The binder covers a patch of β-strands and adjoining loops on a putative bacterial pterin-4-alpha-carbinolamine dehydratase. This surface is rich in arginines and aspartates, with an exposed valine and tryptophan alongside.

The target sequence is: MTRPQIPDTAIPDGWTRDGDAIARRFTFANFSQAWGFMSRVALLAEAADHHPDWRNVWNRVDIRLTTHDAGGLTAKDTDLARAINDLKDDHRT

The starting antibody Fv is: VH: EVQLVESGGGLVQPGGSLRLSCAASGFTVSDYFMHWVRQAPGKGLEWVAEFLLSADWTYYADSVKGRFTISADTSKNTAYLQMNSLRAEDTAVYYCAREPPPGPGYPPNGGFLYWGQGTLVTVSS VL: DIQMTQSPSSLSASVGDRVTITCRASQSVDDLLAWYQQKPGKAPKLLIYSASTLQSGVPSRFSGSRSGTDFTLTISSLQPEDFATYYCQQLFSIRWTFGQGTKVEIK

Modelled complex:
Amino acid sequence: MTRPQIPDTAIPDGWTRDGDAIARRFTFANFSQAWGFMSRVALLAEAADHHPDWRNVWNRVDIRLTTHDAGGLTAKDTDLARAINDLKDDHRT
Amino acid sequence: EVQLVESGGGLVQPGGSLRLSCAASGFTVSDYFMHWVRQAPGKGLEWVAEFLLSADWTYYADSVKGRFTISADTSKNTAYLQMNSLRAEDTAVYYCAREPPPGPGYPPNGGFLYWGQGTLVTVSS
Amino acid sequence: DIQMTQSPSSLSASVGDRVTITCRASQSVDDLLAWYQQKPGKAPKLLIYSASTLQSGVPSRFSGSRSGTDFTLTISSLQPEDFATYYCQQLFSIRWTFGQGTKVEIK
């Protein structure tokens, strides 16, 4: 299967290529803020019908996006990554 | 007093294996984010791995992924770095390091507050 | 990975001099940057975290600042114990990277 190439310029700010995925770490002052962020990401993922592979310990949220059916990155991944970035930017103090 | 002591370094041939120890005192090794960092002779610092033993959390630099594995003996309050398929470029002083505690009064990702004194690994024919 | 480029690679200075070391990130790392001091044969010592916050017990002559992706460590009046190599480290991505180091030598 020939996988479409997502160029590095299409990867949103803060995300890095990690094998067949893109990944980003989000860090918060405490667990409550991390959980609030994750809750909003969950809603974005449900609306997009595209779900992250992610992990949380205390104030760290590691999010990894890939498209399993395509064997790599698609616009679903970069679109969701961009929407997640918009959530983080709106949380500015 | 928080202390970290690395041991287990030595001379090993390319393709060989070595296990390093990071013995912790003054805190429970499984309760903090910890890291391995290495420094080749005369060179800069290179991050090797992140781990949190209580959460079975590990993350490795690409240069060592698949060759290095973290484990622990909690009864000895000690973490281990199993290094397999060693290469000349793995020659370095290896440090274990600990982050500050999480929570109020401590920043997220606040750097490596405590370090051991390091143990030298030489990979040479 | 995020590349961290320090400049200069080395410098010579006298006691009392103001010393400035810079570190440039290849992309935004927010304020998630630390500075370390390392003397020969010793482990690194954390000086500054969150770009500009001084670690407890570090002399006030050390300071850090950020302008975009450029970070600066300043020693306002160099002391004899400050001759060492200094490293920056980004703590933003999932793989934390160090700059290549800046050696501060006696003139």
């Amino acid at each position: 299967m020939t996988r479409p190439q997502i160029p590095d310029t299409a990867i949103p700010d803060g995300w890095t290529r990690d094998g067949d995925a893109i990944a980003r770490r989000f860090t918060f002052a405490n667990f409550s803020q991390a959980w609030g962020f994750m809750s909003r990401v969950a809603l974005l993922a449900e609306a997009a019908d595209h779900h992250p592979d992610w992990r949380n310990v205390w104030n760290r949220v590691d999010i990894r996006l890939t498209t399993h059916d395509a064997g790599g990155l698609t616009a679903k991944d970069t679109d969701l990554a961009r929407a997640i970035n918009d959530l983080k930017d709106d949380h500015r103090t | 007093e928080v202390q970290l002591v690395e041991s287990g370094g030595g001379l090993v041939q390319p393709g060989g294996s070595l296990r390093l120890s990071c013995a912790a005192s003054g805190f429970t090794v499984s309760d903090y984010f910890m890291h391995w960092v290495r420094q080749a002779p005369g060179k800069g610092l290179e991050w090797v791995a992140e781990f949190l033993l209580s959460a079975d959390w590990t993350y490795y630099a690409d240069s060592v992924k698949g060759r290095f594995t973290i484990s622990a003996d909690t009864s000895k309050n000690t973490a281990y770095l199993q290094m397999n398929s060693l290469r000349a470029e793995d020659t370095a002083v290896y440090y274990c390091a600990r982050e500050p505690p999480p929570g109020p009064g401590y920043p997220p990702n606040g750097g490596f507050l405590y370090w051991g004194q390091g143990t030298l690994v030489t990979v040479s024919s | 990975d995020i590349q961290m480029t320090q400049s200069p690679s080395s410098l010579s200075a006298s006691v009392g001099d103001r010393v400035t070391i810079t570190c440039r990130a290849s992309q935004s790392v927010d304020d998630l940057l630390a500075w370390y001091q390392q003397k020969p044969g010793k482990a690194p010592k954390l000086l500054i975290y969150s770009a500009s916050t001084l670690q407890s017990g570090v002399p006030s002559r050390f300071s850090g600042s950020r302008s975009g992706t450029d970070f600066t460590l300043t020693i306002s009046s160099l002391q004899p114990e400050d001759f060492a190599t200094y490293y920056c480290q980004q703590l933003f991505s999932i793989r934390w990277t160090f700059g290549q180091g800046t050696k501060v030598e006696i003139k």

The structures and binding effects here all come from computation, not experiment. Binder residues carry H: or L: for the heavy or light chain, and target residues have no prefix. Numbering runs sequentially along each chain.

In CDR-L3, L:Ile94 rests against Arg25. What does L:I94F do to binding?

It strengthens predicted binding, and this variant becomes the current lead. The phenylalanine settles against Ala23, while L:Trp96 eases away from Arg60. The broader ring probably fills space over the small alanine.

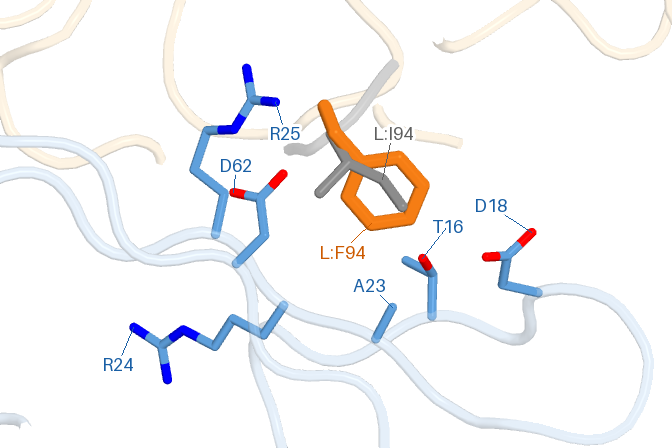
L:I94F is shown near Ala23 and Arg25, with the old side chain gray, the new one orange and target residues blue. Here and below, any dashes link polar atoms that lie close in one sampled model; the discussion ignores those that don't recur across predictions.

L:Asp30, in CDR-L1, has no lasting contact with the target. Can you predict the consequence of L:D30E for target engagement?

Probably no change in engagement, so the current lead stands. The longer glutamate forms a salt bridge with Lys88, but an exposed ion pair may gain little over contact with water.

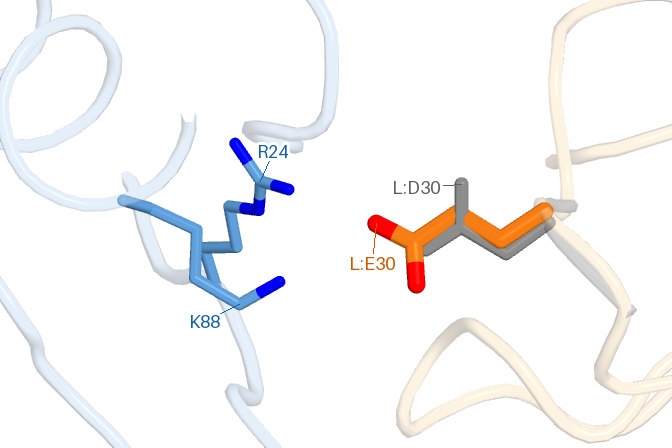
L:D30E is shown with Arg24 and Lys88.

L:Trp96, in CDR-L3, now only grazes Arg25 and Arg60. Quick sanity check on L:W96P: gain, loss, or wash?

A predicted wash, and the tryptophan stays. Proline makes no persistent contact, which suggests that the large ring contributes little here.

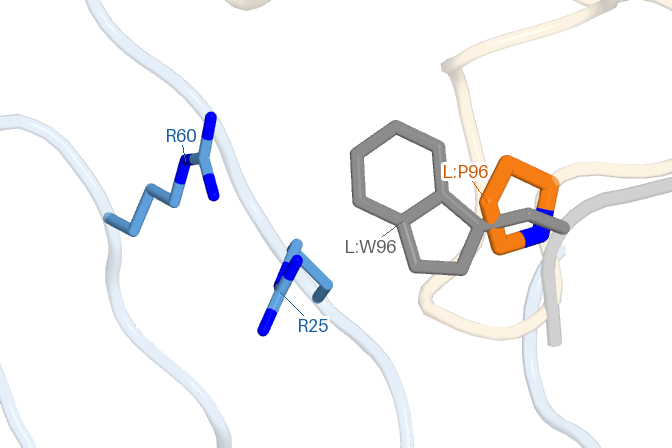
L:W96P is shown with Arg25 and Arg60.

H:Leu52, in CDR-H2, leans on Val57, while L:Asp30 still lacks a partner. Would swapping the current lead for the H:L52G/L:D30E variant improve binding?

Yes, a predicted improvement, and both substitutions carry forward. The binder shifts, the H:Gly52 backbone hydrogen-bonds to Arg55, and L:Glu30 pairs with Lys88. H:Phe33 reaches Arg55, H:Leu53 meets Val57, and the H:Asp56 backbone bonds to Arg64, although H:Glu50 loses Arg60 and H:Trp57 leaves Val57. Since L:D30E alone is neutral, the likelier cause is that removing the leucine lets CDR-H2 settle against the strands.

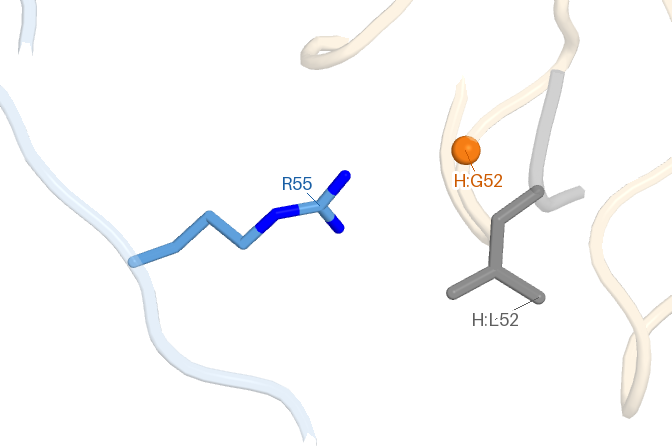
H:L52G is shown with Arg55, the old binder overlaid on the new pose.

In CDR-H3, H:Pro104 lies against Trp58. What does H:P104L do to binding?

It weakens modelled binding, so proline stays. Leucine finds no stable contact, and the binder moves. Some contacts form, including the H:Glu50 salt bridge to Arg60, but H:Phe33 and H:Gly52 lose Arg55 and H:Leu53 loses Val57. Proline's rigid ring may hold the loop in a shape that supports the wider interface.

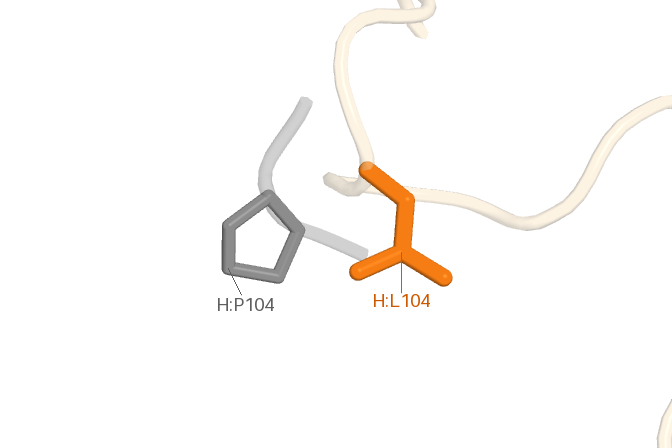
H:P104L is shown with the old binder overlaid on the new pose.

H:Trp57, in CDR-H2, touches Asp53, Trp54, Arg55, Asp62 and Arg64. What consequence would you predict for H:W57I?

Probably much weaker engagement, and the variant is dropped. Isoleucine reaches only Arg55, and H:Phe33, H:Gly52 and H:Leu53 lose contacts too. New CDR-L3 contacts with Thr16 and Arg24 do not compensate. A small branched side chain apparently cannot replace a flat indole that spans neighbouring strands and suits arginine's planar, charged end.

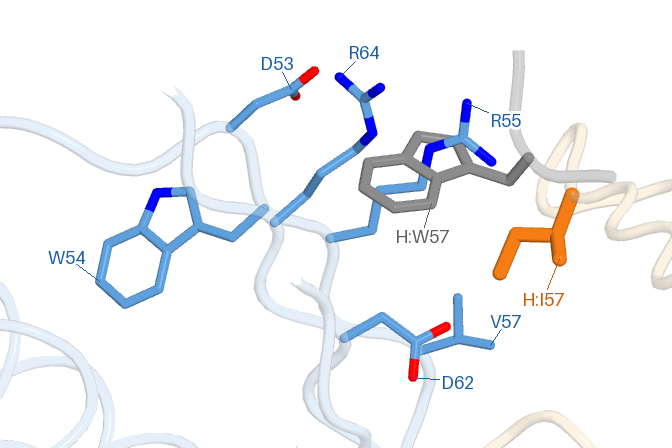
H:W57I is shown with Asp53, Trp54, Arg55, Asp62 and Arg64.

H:Gly103, in CDR-H3, just brushes Trp58. Is H:G103R a gain, a loss, or a wash?

A computed gain, and arginine joins the current lead. It too only brushes Trp58. Further along, H:Pro108 gains contact with Trp58 and a backbone hydrogen bond to Asn59, while H:Asn109 loses its bonds to Thr27 and Arg60. The arginine's own contacts do not explain the gain, but replacing a flexible glycine may reshape the loop.

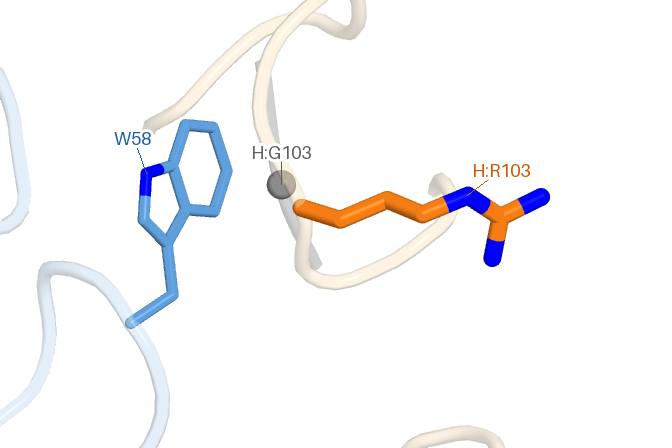
H:G103R is shown with Trp58.

In CDR-H1, H:Asp31 has no regular partner, and H:Phe33 touches Arg55, Val57 and Arg60. In CDR-H3, H:Pro108 meets Trp58 and bonds through its backbone to Asn59. Would moving to H:D31K/H:F33Y/H:P108S improve on the current lead?

Yes, an improvement is predicted, and all three are kept. H:Lys31 remains unengaged, H:Tyr33 rests on Arg60, and H:Ser108 hydrogen-bonds to Asn59. The H:Thr58 backbone bonds to Arg64, H:Tyr59 meets Asp62 and H:Asn109 regains Thr27, while H:Pro102 and L:Leu32 loosen from Val57 and Thr27, respectively. The added hydroxyls may suit this polar surface, but no single substitution can be credited.

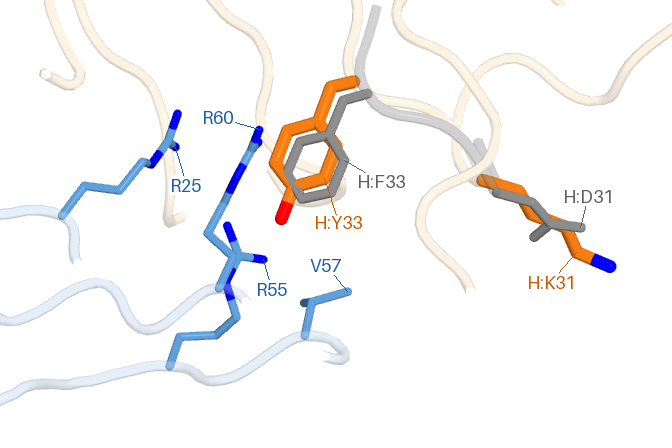
H:D31K/H:F33Y is shown with Arg25, Arg55, Val57 and Arg60.

H:Arg103 still only skims Trp58. What does H:R103M do to binding?

Nothing notable; predicted binding holds steady, and arginine remains. Methionine skims Trp58 in the same way. The earlier gain therefore seems to come from replacing glycine rather than from adding positive charge.

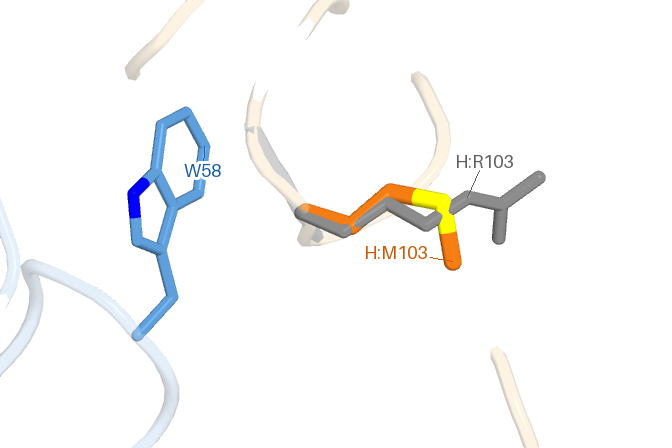
H:R103M is shown with Trp58.

H:Trp57 lies across Asp53, Trp54, Arg55, Asp62 and Arg64, and H:Pro104 sits against Trp58. How would you expect H:W57H/H:P104M to affect engagement?

Much weaker engagement is expected, so neither is kept. Histidine touches and hydrogen-bonds to Arg55 alone, and methionine hardly reaches Trp58. Neighbouring CDR-H2 residues lose their hold on Asp62 and Arg64. Both positions have already suffered from single substitutions, so the smaller ring and the missing proline may each contribute.

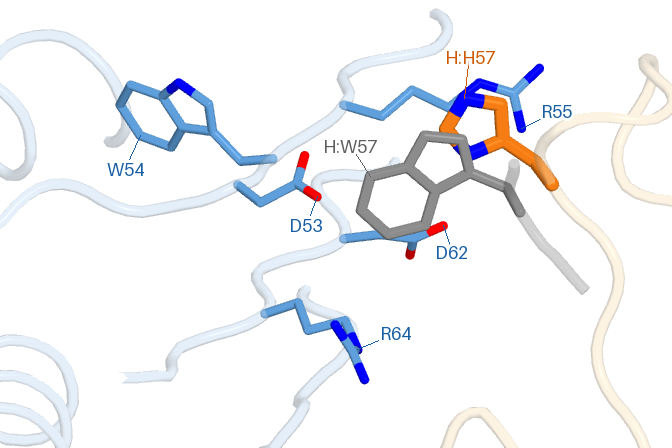
H:W57H is shown with Asp53, Trp54, Arg55, Asp62 and Arg64.

H:Tyr33 rests on Arg60, and the H:Asp56 backbone hydrogen-bonds to Arg64. Quick check on H:Y33A/H:D56N: gain, loss, or wash?

A large predicted loss, leaving the current lead in place. Alanine makes no lasting contact, asparagine only grazes Arg64, and H:Thr58 and H:Tyr59 let go of Arg64 and Asp62. Gains elsewhere, including a salt bridge from H:Glu50 to Arg55, fall short. Removing the ring beside Arg60 is plausibly costly, but so is removing a negative charge near Arg64, and this variant cannot separate them.

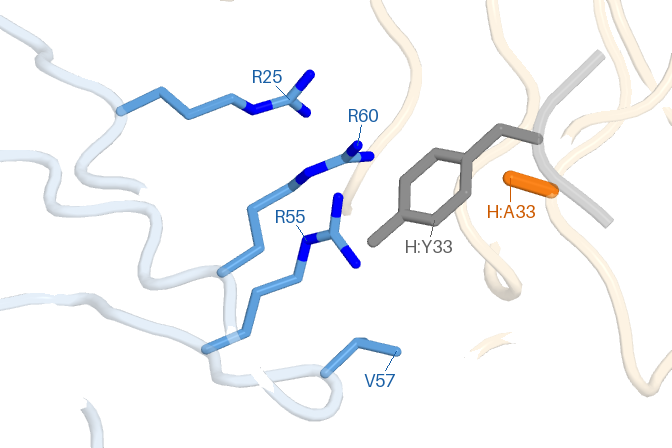
H:Y33A is shown with Arg25, Arg55, Val57 and Arg60.

The H:Gly52 backbone hydrogen-bonds to Arg55. Would trading the current lead for the H:G52L variant improve binding?

No, a large setback is predicted, and glycine stays. Leucine returns to Val57, while H:Leu53 loses that residue, H:Asp56 loses its bond to Arg64, and H:Trp57 loses Asp53. This reversal isolates position 52 and supports the idea that bulk there props CDR-H2 away from the strands.

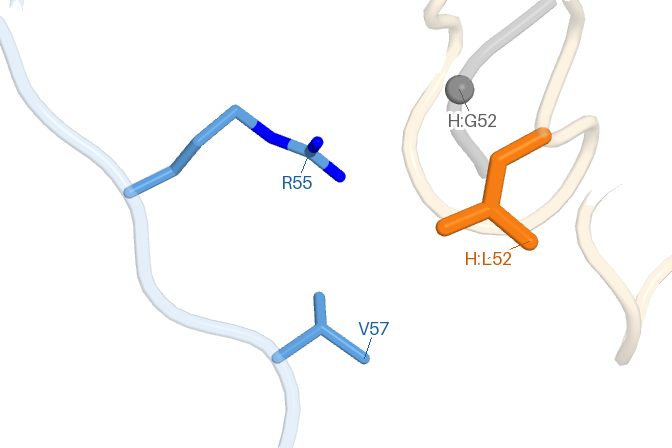
H:G52L is shown with Arg55 and Val57.

H:Pro104 sits against the ring of Trp58. What does H:P104Y do to binding?

It weakens computed binding and is set aside. Tyrosine also lies against Trp58, so the contacts do not explain the drop. With leucine and tyrosine both falling short, proline's backbone constraint is the likelier advantage.

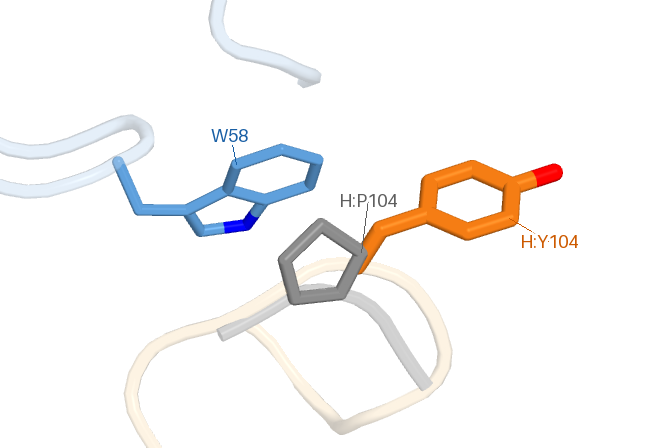
H:P104Y is shown with Trp58.

H:Arg103 brushes Trp58, H:Ser108 hydrogen-bonds to Asn59, and L:Phe94 now covers Thr16, Ala23 and Arg25. What do you predict for engagement with H:R103H/H:S108D/L:F94Y?

Probably far weaker engagement, so none carries forward. Histidine still brushes Trp58 and aspartate still bonds to Asn59, but tyrosine covers only Ala23 and Arg25. Although L:Glu30 gains a salt bridge to Arg92, L:Arg95 loses its own to Asp18, H:Trp57 loses Asp53, and H:Tyr59 loses Asp62. The extra hydroxyl or the more negative CDR-H3 could be responsible, but their effects are entangled.

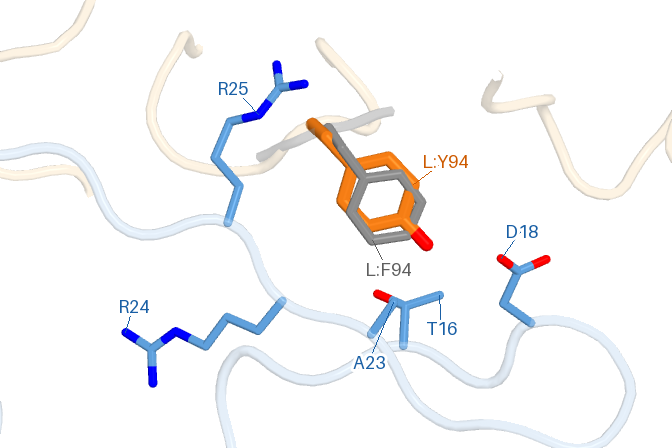
L:F94Y is shown with Thr16, Asp18, Ala23, Arg24 and Arg25.

H:Pro102, in CDR-H3, lightly touches Val57 and Trp58, and L:Leu32, in CDR-L1, just reaches Thr27. Is H:P102Q/L:L32Y a gain, a loss, or a wash?

A modelled wash, and the current lead is unchanged. Glutamine skims the stretch from Val57 to Arg60, and tyrosine settles on Thr27. H:Tyr33 adds a hydrogen bond to Arg55, and L:Phe94 reaches Asp18. These extra contacts may only repay the cost of displacing water and ordering side chains.

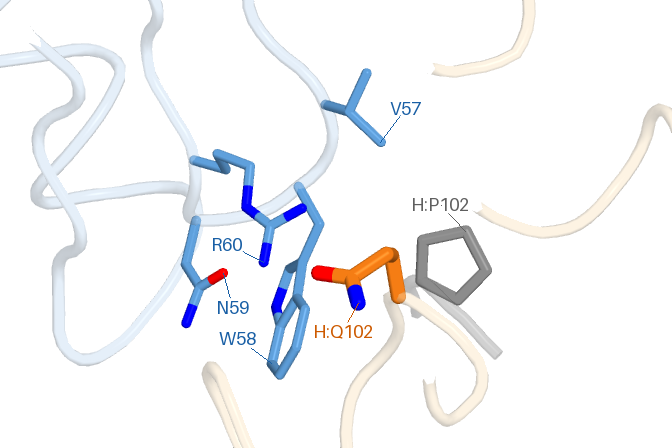
H:P102Q is shown with Val57, Trp58, Asn59 and Arg60.

The best design overall is H:D31K/H:F33Y/H:L52G/H:G103R/H:P108S/L:D30E/L:I94F. It is predicted to bind far better than the starting antibody, and its interface is modelled with confidence.

Its sequence is: VH: EVQLVESGGGLVQPGGSLRLSCAASGFTVSKYYMHWVRQAPGKGLEWVAEFGLSADWTYYADSVKGRFTISADTSKNTAYLQMNSLRAEDTAVYYCAREPPPRPGYPSNGGFLYWGQGTLVTVSS VL: DIQMTQSPSSLSASVGDRVTITCRASQSVEDLLAWYQQKPGKAPKLLIYSASTLQSGVPSRFSGSRSGTDFTLTISSLQPEDFATYYCQQLFSFRWTFGQGTKVEIK

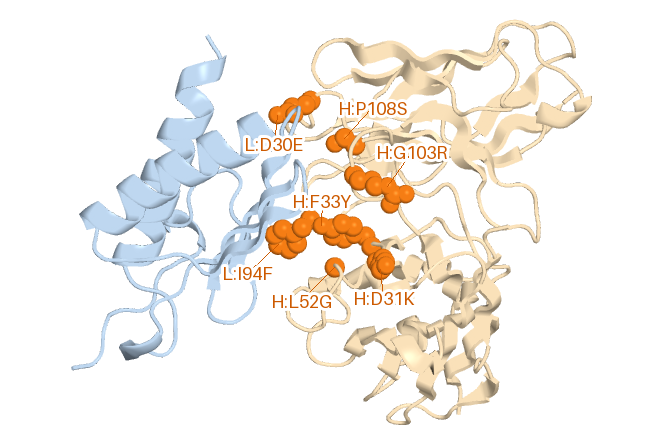
The final complex is shown with the target pale blue, the binder pale orange and side chains that differ from the start as orange spheres.

The predictions favor a binder that lays CDR-H2 close against the target's strands. That calls for glycine at H:52 and tryptophan at H:57, with nearby backbone bonds to Arg55 and Arg64. In CDR-H3 they favor proline at H:104 beside Trp58, and arginine or methionine over glycine at H:103. In CDR-L3, phenylalanine at L:94 suits the patch around Ala23.

The favored design also places H:Tyr33 on Arg60 and H:Ser108 by Asn59, though neither is tested alone. Its charges complement the target's, pairing H:Glu50 with Arg25, H:Glu99 with Arg60, and H:Lys65 and L:Arg95 with Asp18.

The predictions argue against bulk at H:52, smaller side chains at H:57 and replacing H:Pro104, and less certainly against removing the ring at H:33. Added contacts at the rim, such as those with Lys88 or Thr27, show little predicted benefit.